The target was a bacterial DUF1330 domain-containing protein with the sequence: MPAYWMARARINDPVEYKKYTDLVPDIIADHGGKVLARGGDYEIMEGPDHFHRFVVIEFPTLEAGVNCFKSDEYQKAAAHRRANGAGEVQTVVVESGDATV

The starting nanobody, numbered sequentially along its chain, was: QVQLVESGGGMVQPGGSLRLSCAASGFDFDRYFFSWVRRAPGKGPEWVSTIGWDPSDRSYADSVKGRFTISRDNAKNTLYLQMNSLKPEDTALYYCARFNENEDGREDFHWGQGTQVTVSS

In silico complex, binder last:
């Protein structure tokens, strides 16, 4: 079943964060990820207005999304956004479908 | 046309103060986060400070915490950097930057031309 990588970010240090975003598109593609939303207009309907970058990526399975995140190449890239608090990021990978029915 | 114009740089002695301004035009100022970034001679860009839509939502590089204050005046479309207790290490060309969230997921920013700050005895 497809899964969705959903992330929101606040970029504090754009210089370090760019080193991360320069690497990530190829890593995502190598793990079978398809960007559904990135860099477009958005509206925060409620909750904090601290975050200003929103990303949705579809993966072929939950495991594929999780393995992408845990991979050496992704974690090396993510070190740039973690350095000195350069980015504040929340990431979840969630399986598709409605499991409440 | 997006424009960012920095001003307020100059020469100052160590321990002195300067206030930088960044006048913005050609876009809806209120909808963007802004940063100050500096470039010292022979060095790459170094982040200084970032401010969110809420003017109280501010962050600073460790090297400037307690000495620099970022602020914004949305009515005047202007970003500020108050720099106190200046050190020779603060000598740099200072830019204001607006994030561009472009279509390819690559971060880029729109920069001004910069304003020179020189701290020397």
């Amino acid at each position: 079943m497809p899964a969705y990588w959903m992330a929101r970010a606040r970029i504090n240090d754009p210089v370090e964060y760019k080193k991360y975003t320069d690497l990530v598109p190829d890593i995502i593609a190598d793990h079978g990820g398809k960007v559904l939303a990135r860099g477009g207009d958005y509206e925060i309907m409620e909750g904090p207005d601290h975050f200003h970058r929103f990303v949705v990526i579809e993966f072929p399975t939950l495991e594929a999304g999780v393995n992408c995140f845990k991979s050496d190449e992704y974690q090396k890239a993510a070190a740039h956004r973690r350095a000195n608090g350069a980015g504040e990021v929340q990431t979840v990978v969630v399986e598709s479908g409605d499991a409440t029915v | 046309q997006v424009q960012l114009v920095e001003s307020g740089g100059g020469m100052v002695q160590p321990g002195g103060s300067l206030r930088l301004s960044c006048a913005a035009s050609g876009f809806d100022f209120d909808r963007y986060f802004f940063s100050w970034v500096r470039r010292a001679p022979g060095k790459g860009p170094e982040w200084v400070s970032t401010i969110g839509w809420d003017p109280s939502d501010r962050s600073y590089a460790d090297s400037v915490k307690g000495r620099f204050t970022i602020s914004r005046d949305n009515a005047k479309n202007t970003l500020y950097l108050q720099m106190n207790s200046l050190k020779p290490e603060d000598t740099a060309l200072y830019y204001c930057a607006r994030f561009n969230e472009n279509e390819d997921g690559r971060e880029d920013f729109h920069w001004g031309q910069g304003t020179q700050v020189t701290v020397s005895s």

Every structure and effect on binding described here came from computation, and none was measured.

## Mutant 1: W53R+F99V+R106V

In the starting binder, W53 in CDR2 lay against target Y42, I44, D49 and H52. In CDR3, F99 contacted target I11 and H52, and R106 hydrogen-bonded to the backbone of target D22. Together, the replacements were predicted to improve binding, and this mutant became the baseline. Binder R53 retained target Y42 and formed a salt bridge with D49, V99 contacted target P14, and V106 had no stable partner. The new charge pair may have helped, but no replacement could be credited individually.

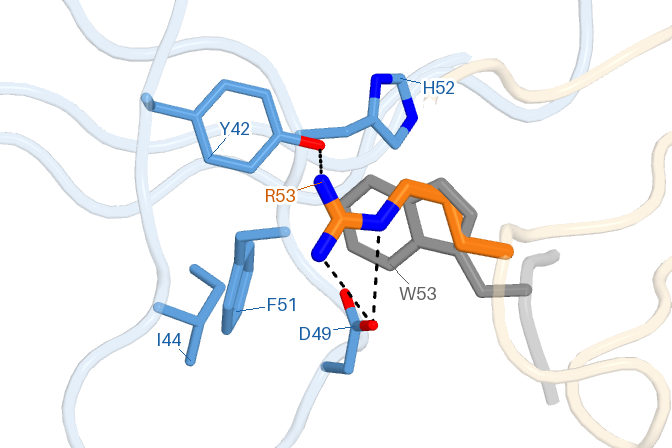
W53R is shown with the old side chain in gray, the new one in orange, and target Y42, I44, D49, F51 and H52 in blue. Throughout, dashed lines are the polar contacts of just the one model drawn; only those that persist from model to model count as bonds in the text.

## Mutant 2: F33Y+S35K+F109L

In CDR1, F33 touched target I11 and H52, and S35 touched target P14; F109 in CDR3 met target P14 and K18. This combination was predicted to impair binding and was set aside. K35 hydrogen-bonded to the target backbone at I11 and N12, Y33 kept only target H52, and L109 grazed target P14. The binder shifted, losing its contacts with target V15 and E43, perhaps because lysine needed more room than serine.

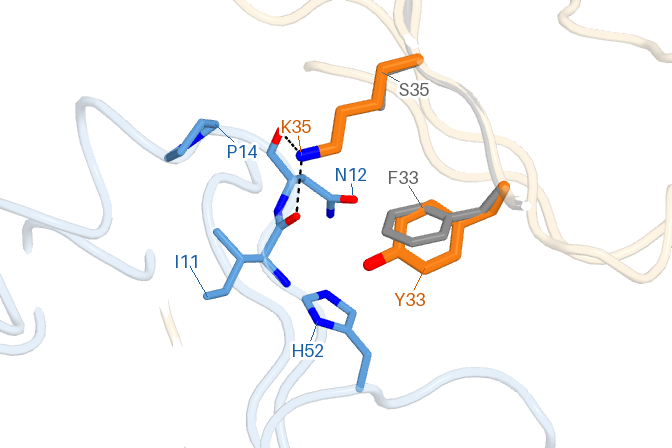
F33Y and S35K are shown near target I11, N12, P14 and H52, with the old binder superimposed on the new pose.

## Mutant 3: S35A+R53D+D57N

Binder S35 rested on target P14, binder R53 paired with target D49, and D57 in CDR2 bonded to target R10 and H50. The replacements were predicted to impair binding severely and were not kept. A35 preserved its contact, but both CDR2 salt bridges disappeared, and N57 retained only a backbone hydrogen bond with target R10. Repulsion between binder D53 and target D49 probably compounded these losses.

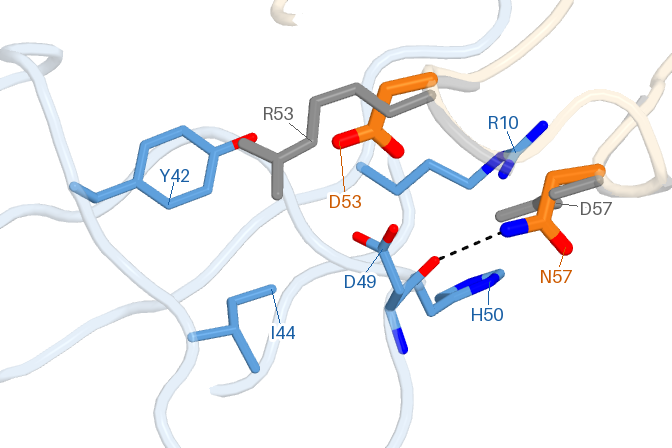
D57N and R53D appear with target R10, Y42, I44, D49 and H50.

## Mutant 4: R53M+D54N+E103T

Binder R53 engaged target Y42 and D49, its neighbor D54 only brushed that aspartate, and E103 in CDR3 had no consistent contact. Predicted binding was essentially unchanged, and the baseline stood. The new contacts were all marginal: M53 with target Y42 and D49, N54 with target D49, and T103 with target R53. They did not explain why losing the salt bridge was tolerated.

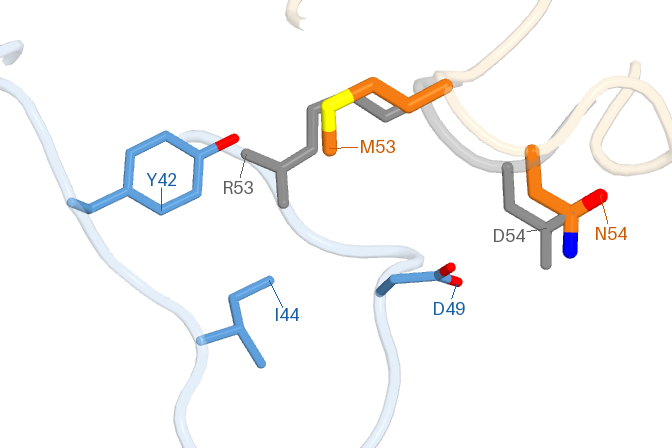
R53M and D54N are drawn beside target Y42, I44 and D49.

## Mutant 5: V106R

V106 in CDR3 had no lasting contact with the target. Restoring the starting arginine was predicted to improve binding, making W53R+F99V the baseline. R106 lay against target D22, hydrogen-bonded to its backbone and formed a salt bridge with target D26. Binder E101 and D104 also gained contacts with target G39 and P25, respectively. A long, positive side chain apparently suited this acidic patch, suggesting that the first mutant had owed its gain to W53R, F99V or both.

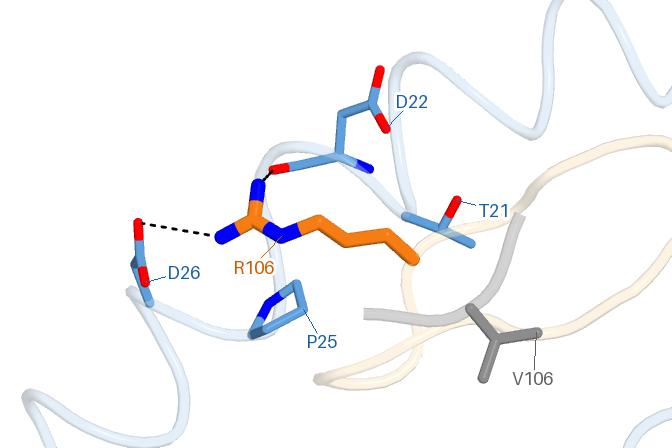
V106R is shown with target T21, D22, P25 and D26, the old binder overlaid on the new pose.

## Mutant 6: G105Q

The backbone of G105 in CDR3 hydrogen-bonded to target R53. Glutamine here was predicted to impair binding, so glycine stayed. Q105 found no stable partner, and binder E101 lost its hold on target G39. Glycine allows backbone angles that other residues disfavor, and the loop may have relied on that freedom.

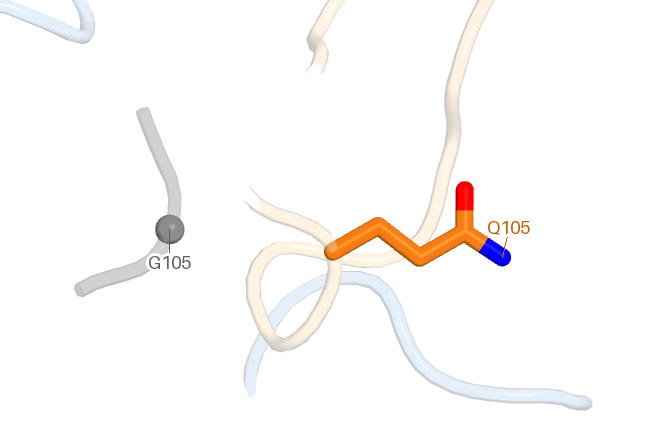
G105Q is shown with the old binder superimposed on the new pose and no target residue near enough to draw.

## Mutant 7: D57S+E101D+G105P

Binder D57 bonded to target R10 and H50. In CDR3, E101 hydrogen-bonded to the backbone of target G39 and paired with target R53, which G105 also contacted. The mutant was predicted to impair binding and was dropped. S57 kept only a hydrogen bond to target R10, and the shorter D101 disengaged, while P105 settled against target T21, P25 and R38. The lost salt bridges plausibly outweighed the new packing.

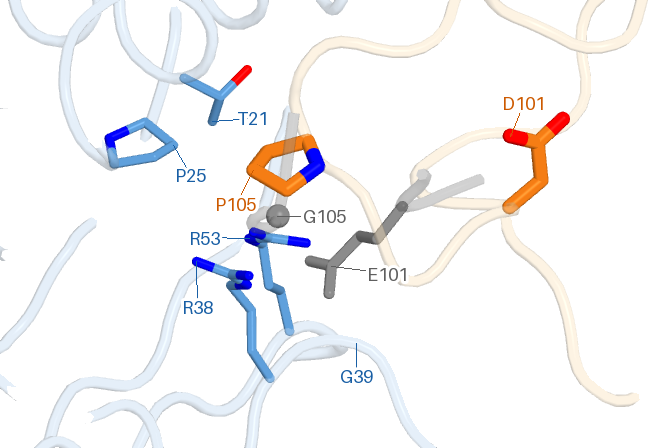
G105P and E101D appear with target T21, P25, R38, G39 and R53.

## Mutant 8: R53N

Binder R53 lay along target Y42 and formed a salt bridge with D49. Asparagine was predicted to impair binding and was not adopted. N53 made no persistent contact, and several CDR3 contacts also lapsed. The short, neutral amide probably could not reach the surface that arginine had covered.

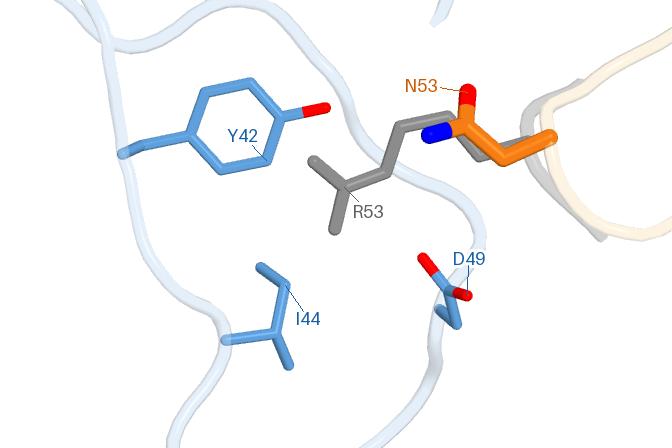
R53N is drawn with target Y42, I44 and D49.

## Mutant 9: E101R

Binder E101 contacted target G39 and formed a salt bridge with target R53. Reversing its charge was predicted to impair binding, leaving the baseline in place. R101 paired with target D41, touched target G39 and Y42, and made a backbone hydrogen bond with target R53. However, the pose moved, and binder D104 lost target P25 and R38. The new salt bridge seemingly did not repay that rearrangement.

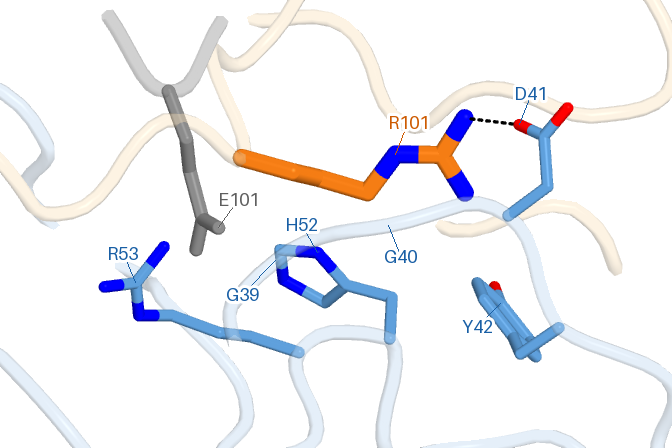
E101R is shown among target G39, G40, D41, Y42, H52 and R53, with the old binder overlaid on the new pose.

## Mutant 10: F33I+R53W+F109A

Binder F33 touched target I11 and H52, binder R53 engaged target Y42 and D49, and F109 covered target P14. Replacing all three was predicted to impair binding greatly, and the baseline was retained. In a shifted pose, I33 met target R10 and H52, W53 met target Y42, D49 and H52 without a salt bridge, and A109 had no steady contact. Losing both the charge pair and the ring against proline was a plausible cause, although the effects were not separated.

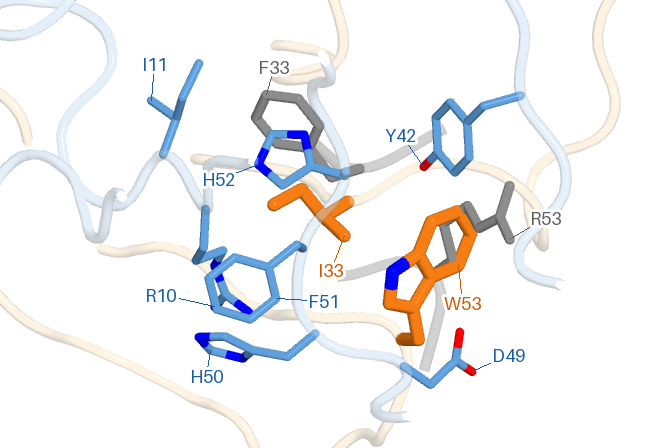
R53W and F33I appear with target R10, I11, Y42, D49, H50, F51 and H52.

## Mutant 11: S59N

S59 in CDR2 touched and hydrogen-bonded to target N12. Asparagine left predicted binding about the same and was not carried forward. N59 stayed against target N12 but hydrogen-bonded to target R10, suggesting an even exchange between small polar side chains.

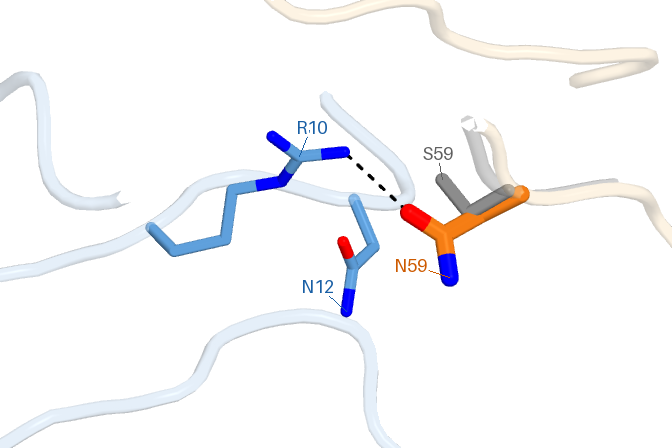
S59N is drawn with target R10 and N12.

## Mutant 12: G105S+R106V+F109A

In CDR3, G105 bonded to target R53, R106 engaged target D22 and D26, and F109 rested on target P14. These replacements were predicted to impair binding sharply and were discarded. None of the new residues held a stable contact, the binder moved, and its E101 lost bonds to target G39 and R53. The loop had probably been deprived of too many anchors at once.

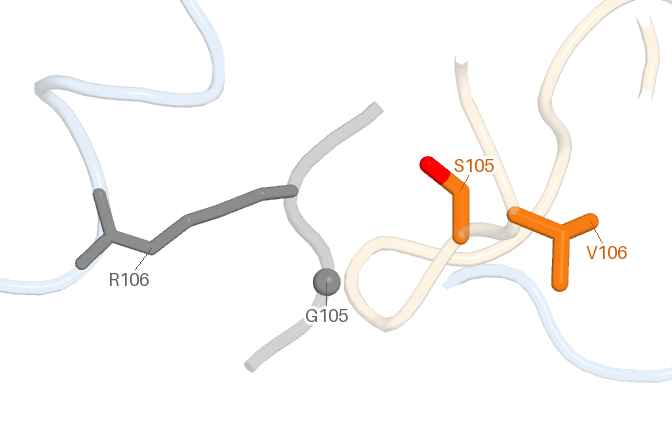
R106V and G105S are shown with the old binder superimposed on the new pose and no target residue within drawing range.

## Mutant 13: R53I

Binder R53 spanned target Y42 and D49. Isoleucine was predicted to impair binding, and arginine was kept. I53 only skimmed target Y42, and binder D104 lost target P25. The branched hydrocarbon could not pair with the target's aspartate and apparently supplied little packing in return.

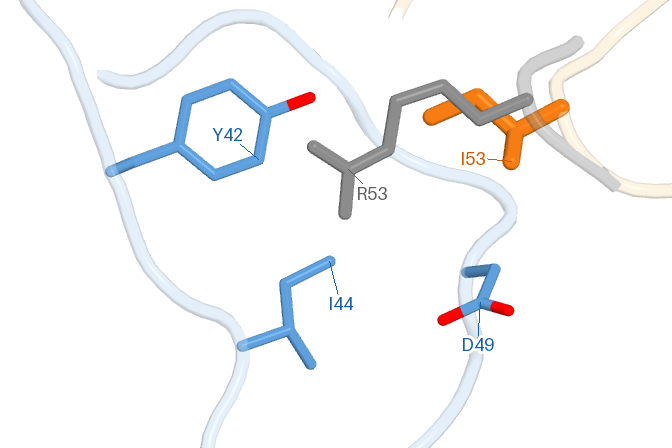
R53I appears beside target Y42, I44 and D49.

## Mutant 14: R53S

Serine replaced the same CDR2 arginine, the partner of target Y42 and D49. It was predicted to impair binding and was not retained. S53 hydrogen-bonded to target D49 but lost Y42, and some CDR3 contacts fell away. A neutral hydrogen bond seemed a poor substitute for arginine's combined reach and charge.

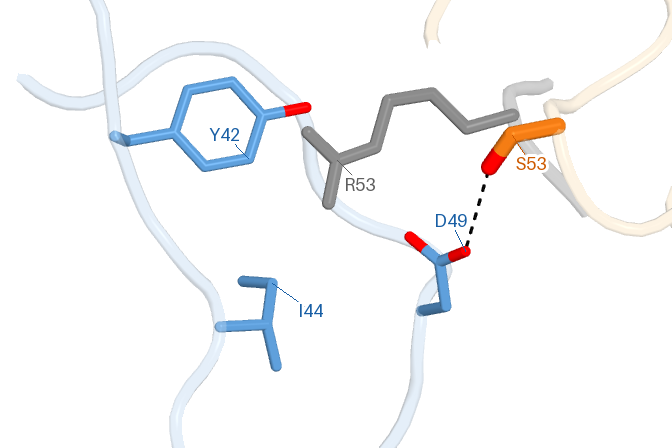
R53S is shown with target Y42, I44 and D49.

## Mutant 15: F33I

F33 in CDR1 lay against target I11 and H52. On its own, isoleucine was predicted to improve binding, and it joined the baseline. I33 retained target H52, V99 picked up target I11, and binder N100 touched and hydrogen-bonded to target R53, although E101 lost contact with target G39. The smaller side chain may have let CDR3 settle more favorably. This suggested that the loss in mutant 10 arose from its other replacements or from their combination with F33I.

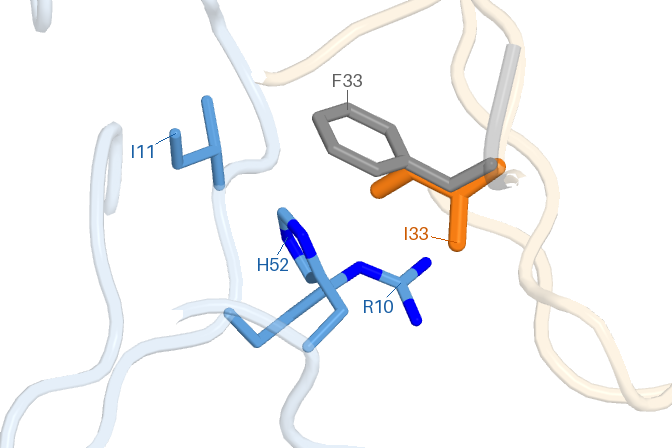
F33I is drawn with target R10, I11 and H52.

## Mutant 16: R53W+N102Y+D108E

Binder R53 engaged target Y42 and D49, while in CDR3 N102 touched target G39 and D108 grazed target K18. The set was predicted to impair binding and was not adopted. W53 spread over target Y42, I44, D49, F51 and H52; Y102 contacted target R38, G39 and R53; and E108 remained peripheral. Broader packing may have failed to offset the lost salt bridge with target D49, though the CDR3 replacements could also have contributed.

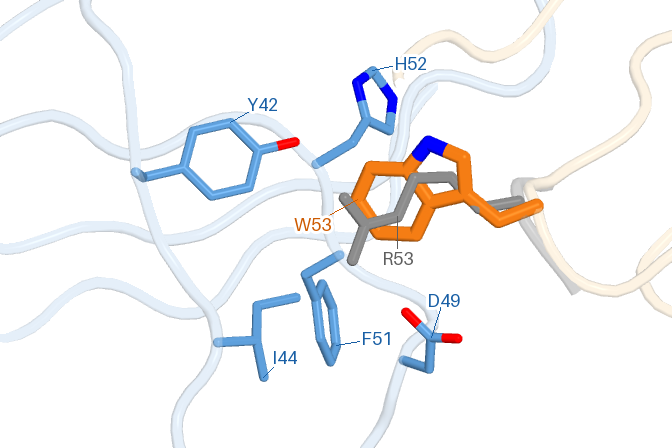
R53W appears among target Y42, I44, D49, F51 and H52.

## Mutant 17: S35D+D108I+F109Q

Binder S35 and F109 both touched target P14, and D108 was in marginal contact with target K18. The mutant was predicted to impair binding severely, so the baseline remained. D35 only brushed target N12, while I108 and Q109 had no stable partners. The binder shifted, gaining contacts with target N84 and E88 as its R31 lost target Y42 and E43. Charged and polar groups probably suited the nonpolar proline ring poorly.

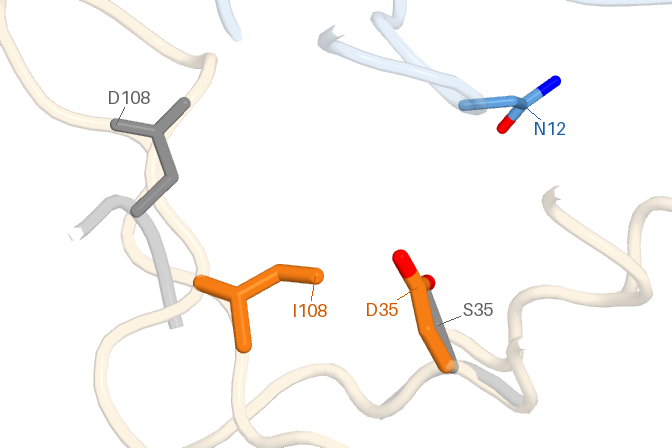
S35D and D108I are shown with target N12, the old binder overlaid on the new pose.

## Mutant 18: D57N

D57 in CDR2 formed a salt bridge and a backbone hydrogen bond with target R10, and a hydrogen bond with target H50. Its neutral counterpart was predicted to impair binding and was not kept. N57 still hydrogen-bonded to both residues but lacked the salt bridge. Because the two side chains are similar in shape, the missing charge was the likely cause.

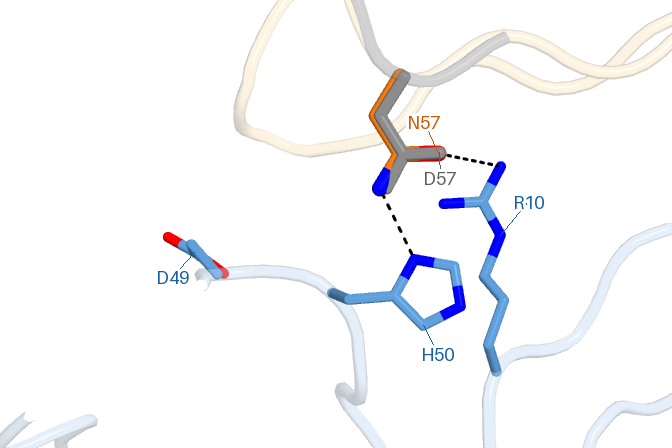
D57N is drawn with target R10, D49 and H50.

## The final design and what the target favored

The best design carried F33I+W53R+F99V, which together were predicted to improve binding greatly over the start, with a confidently modelled interface. Its sequence was: QVQLVESGGGMVQPGGSLRLSCAASGFDFDRYIFSWVRRAPGKGPEWVSTIGRDPSDRSYADSVKGRFTISRDNAKNTLYLQMNSLKPEDTALYYCARVNENEDGREDFHWGQGTQVTVSS

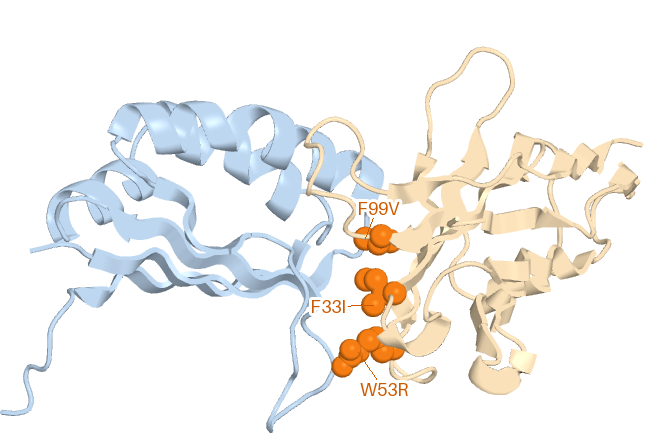
The whole final complex is shown with the target in pale blue, the binder in pale orange and side chains that differ from the start as orange spheres.

The predictions favored complementary charges in CDR2: aspartate at binder position 57 facing target R10, and arginine at 53 reaching target Y42 and D49. Asparagine, isoleucine and serine each fell short at 53, although methionine was tolerated alongside two other replacements. Arginine also outperformed valine at binder position 106, near target D22 and D26, though it was not among the final model's main contacts.

Preferred size depended on the site. Isoleucine surpassed phenylalanine at binder position 33, against target H52, with V99 covering target I11 and P14. The best design also met that proline with a small S35 and an aromatic F109. Every mutant lacking F109 fared worse, although none changed it alone. Binder position 59 accepted serine or asparagine beside target N12. Other contacts were never varied: binder R31 with target Y42 and E43, T50 with target N12, and framework V37, P45 and W47 with the target stretch from N12 to V15.

The predictions argued against neutralizing binder D57, reversing the charge of E101 or giving up G105. Less directly, they disfavored an acid opposite target D49 and a charge at binder position 35. Additional contacts alone did not ensure better predicted binding, particularly when an existing salt bridge was lost or the pose was displaced.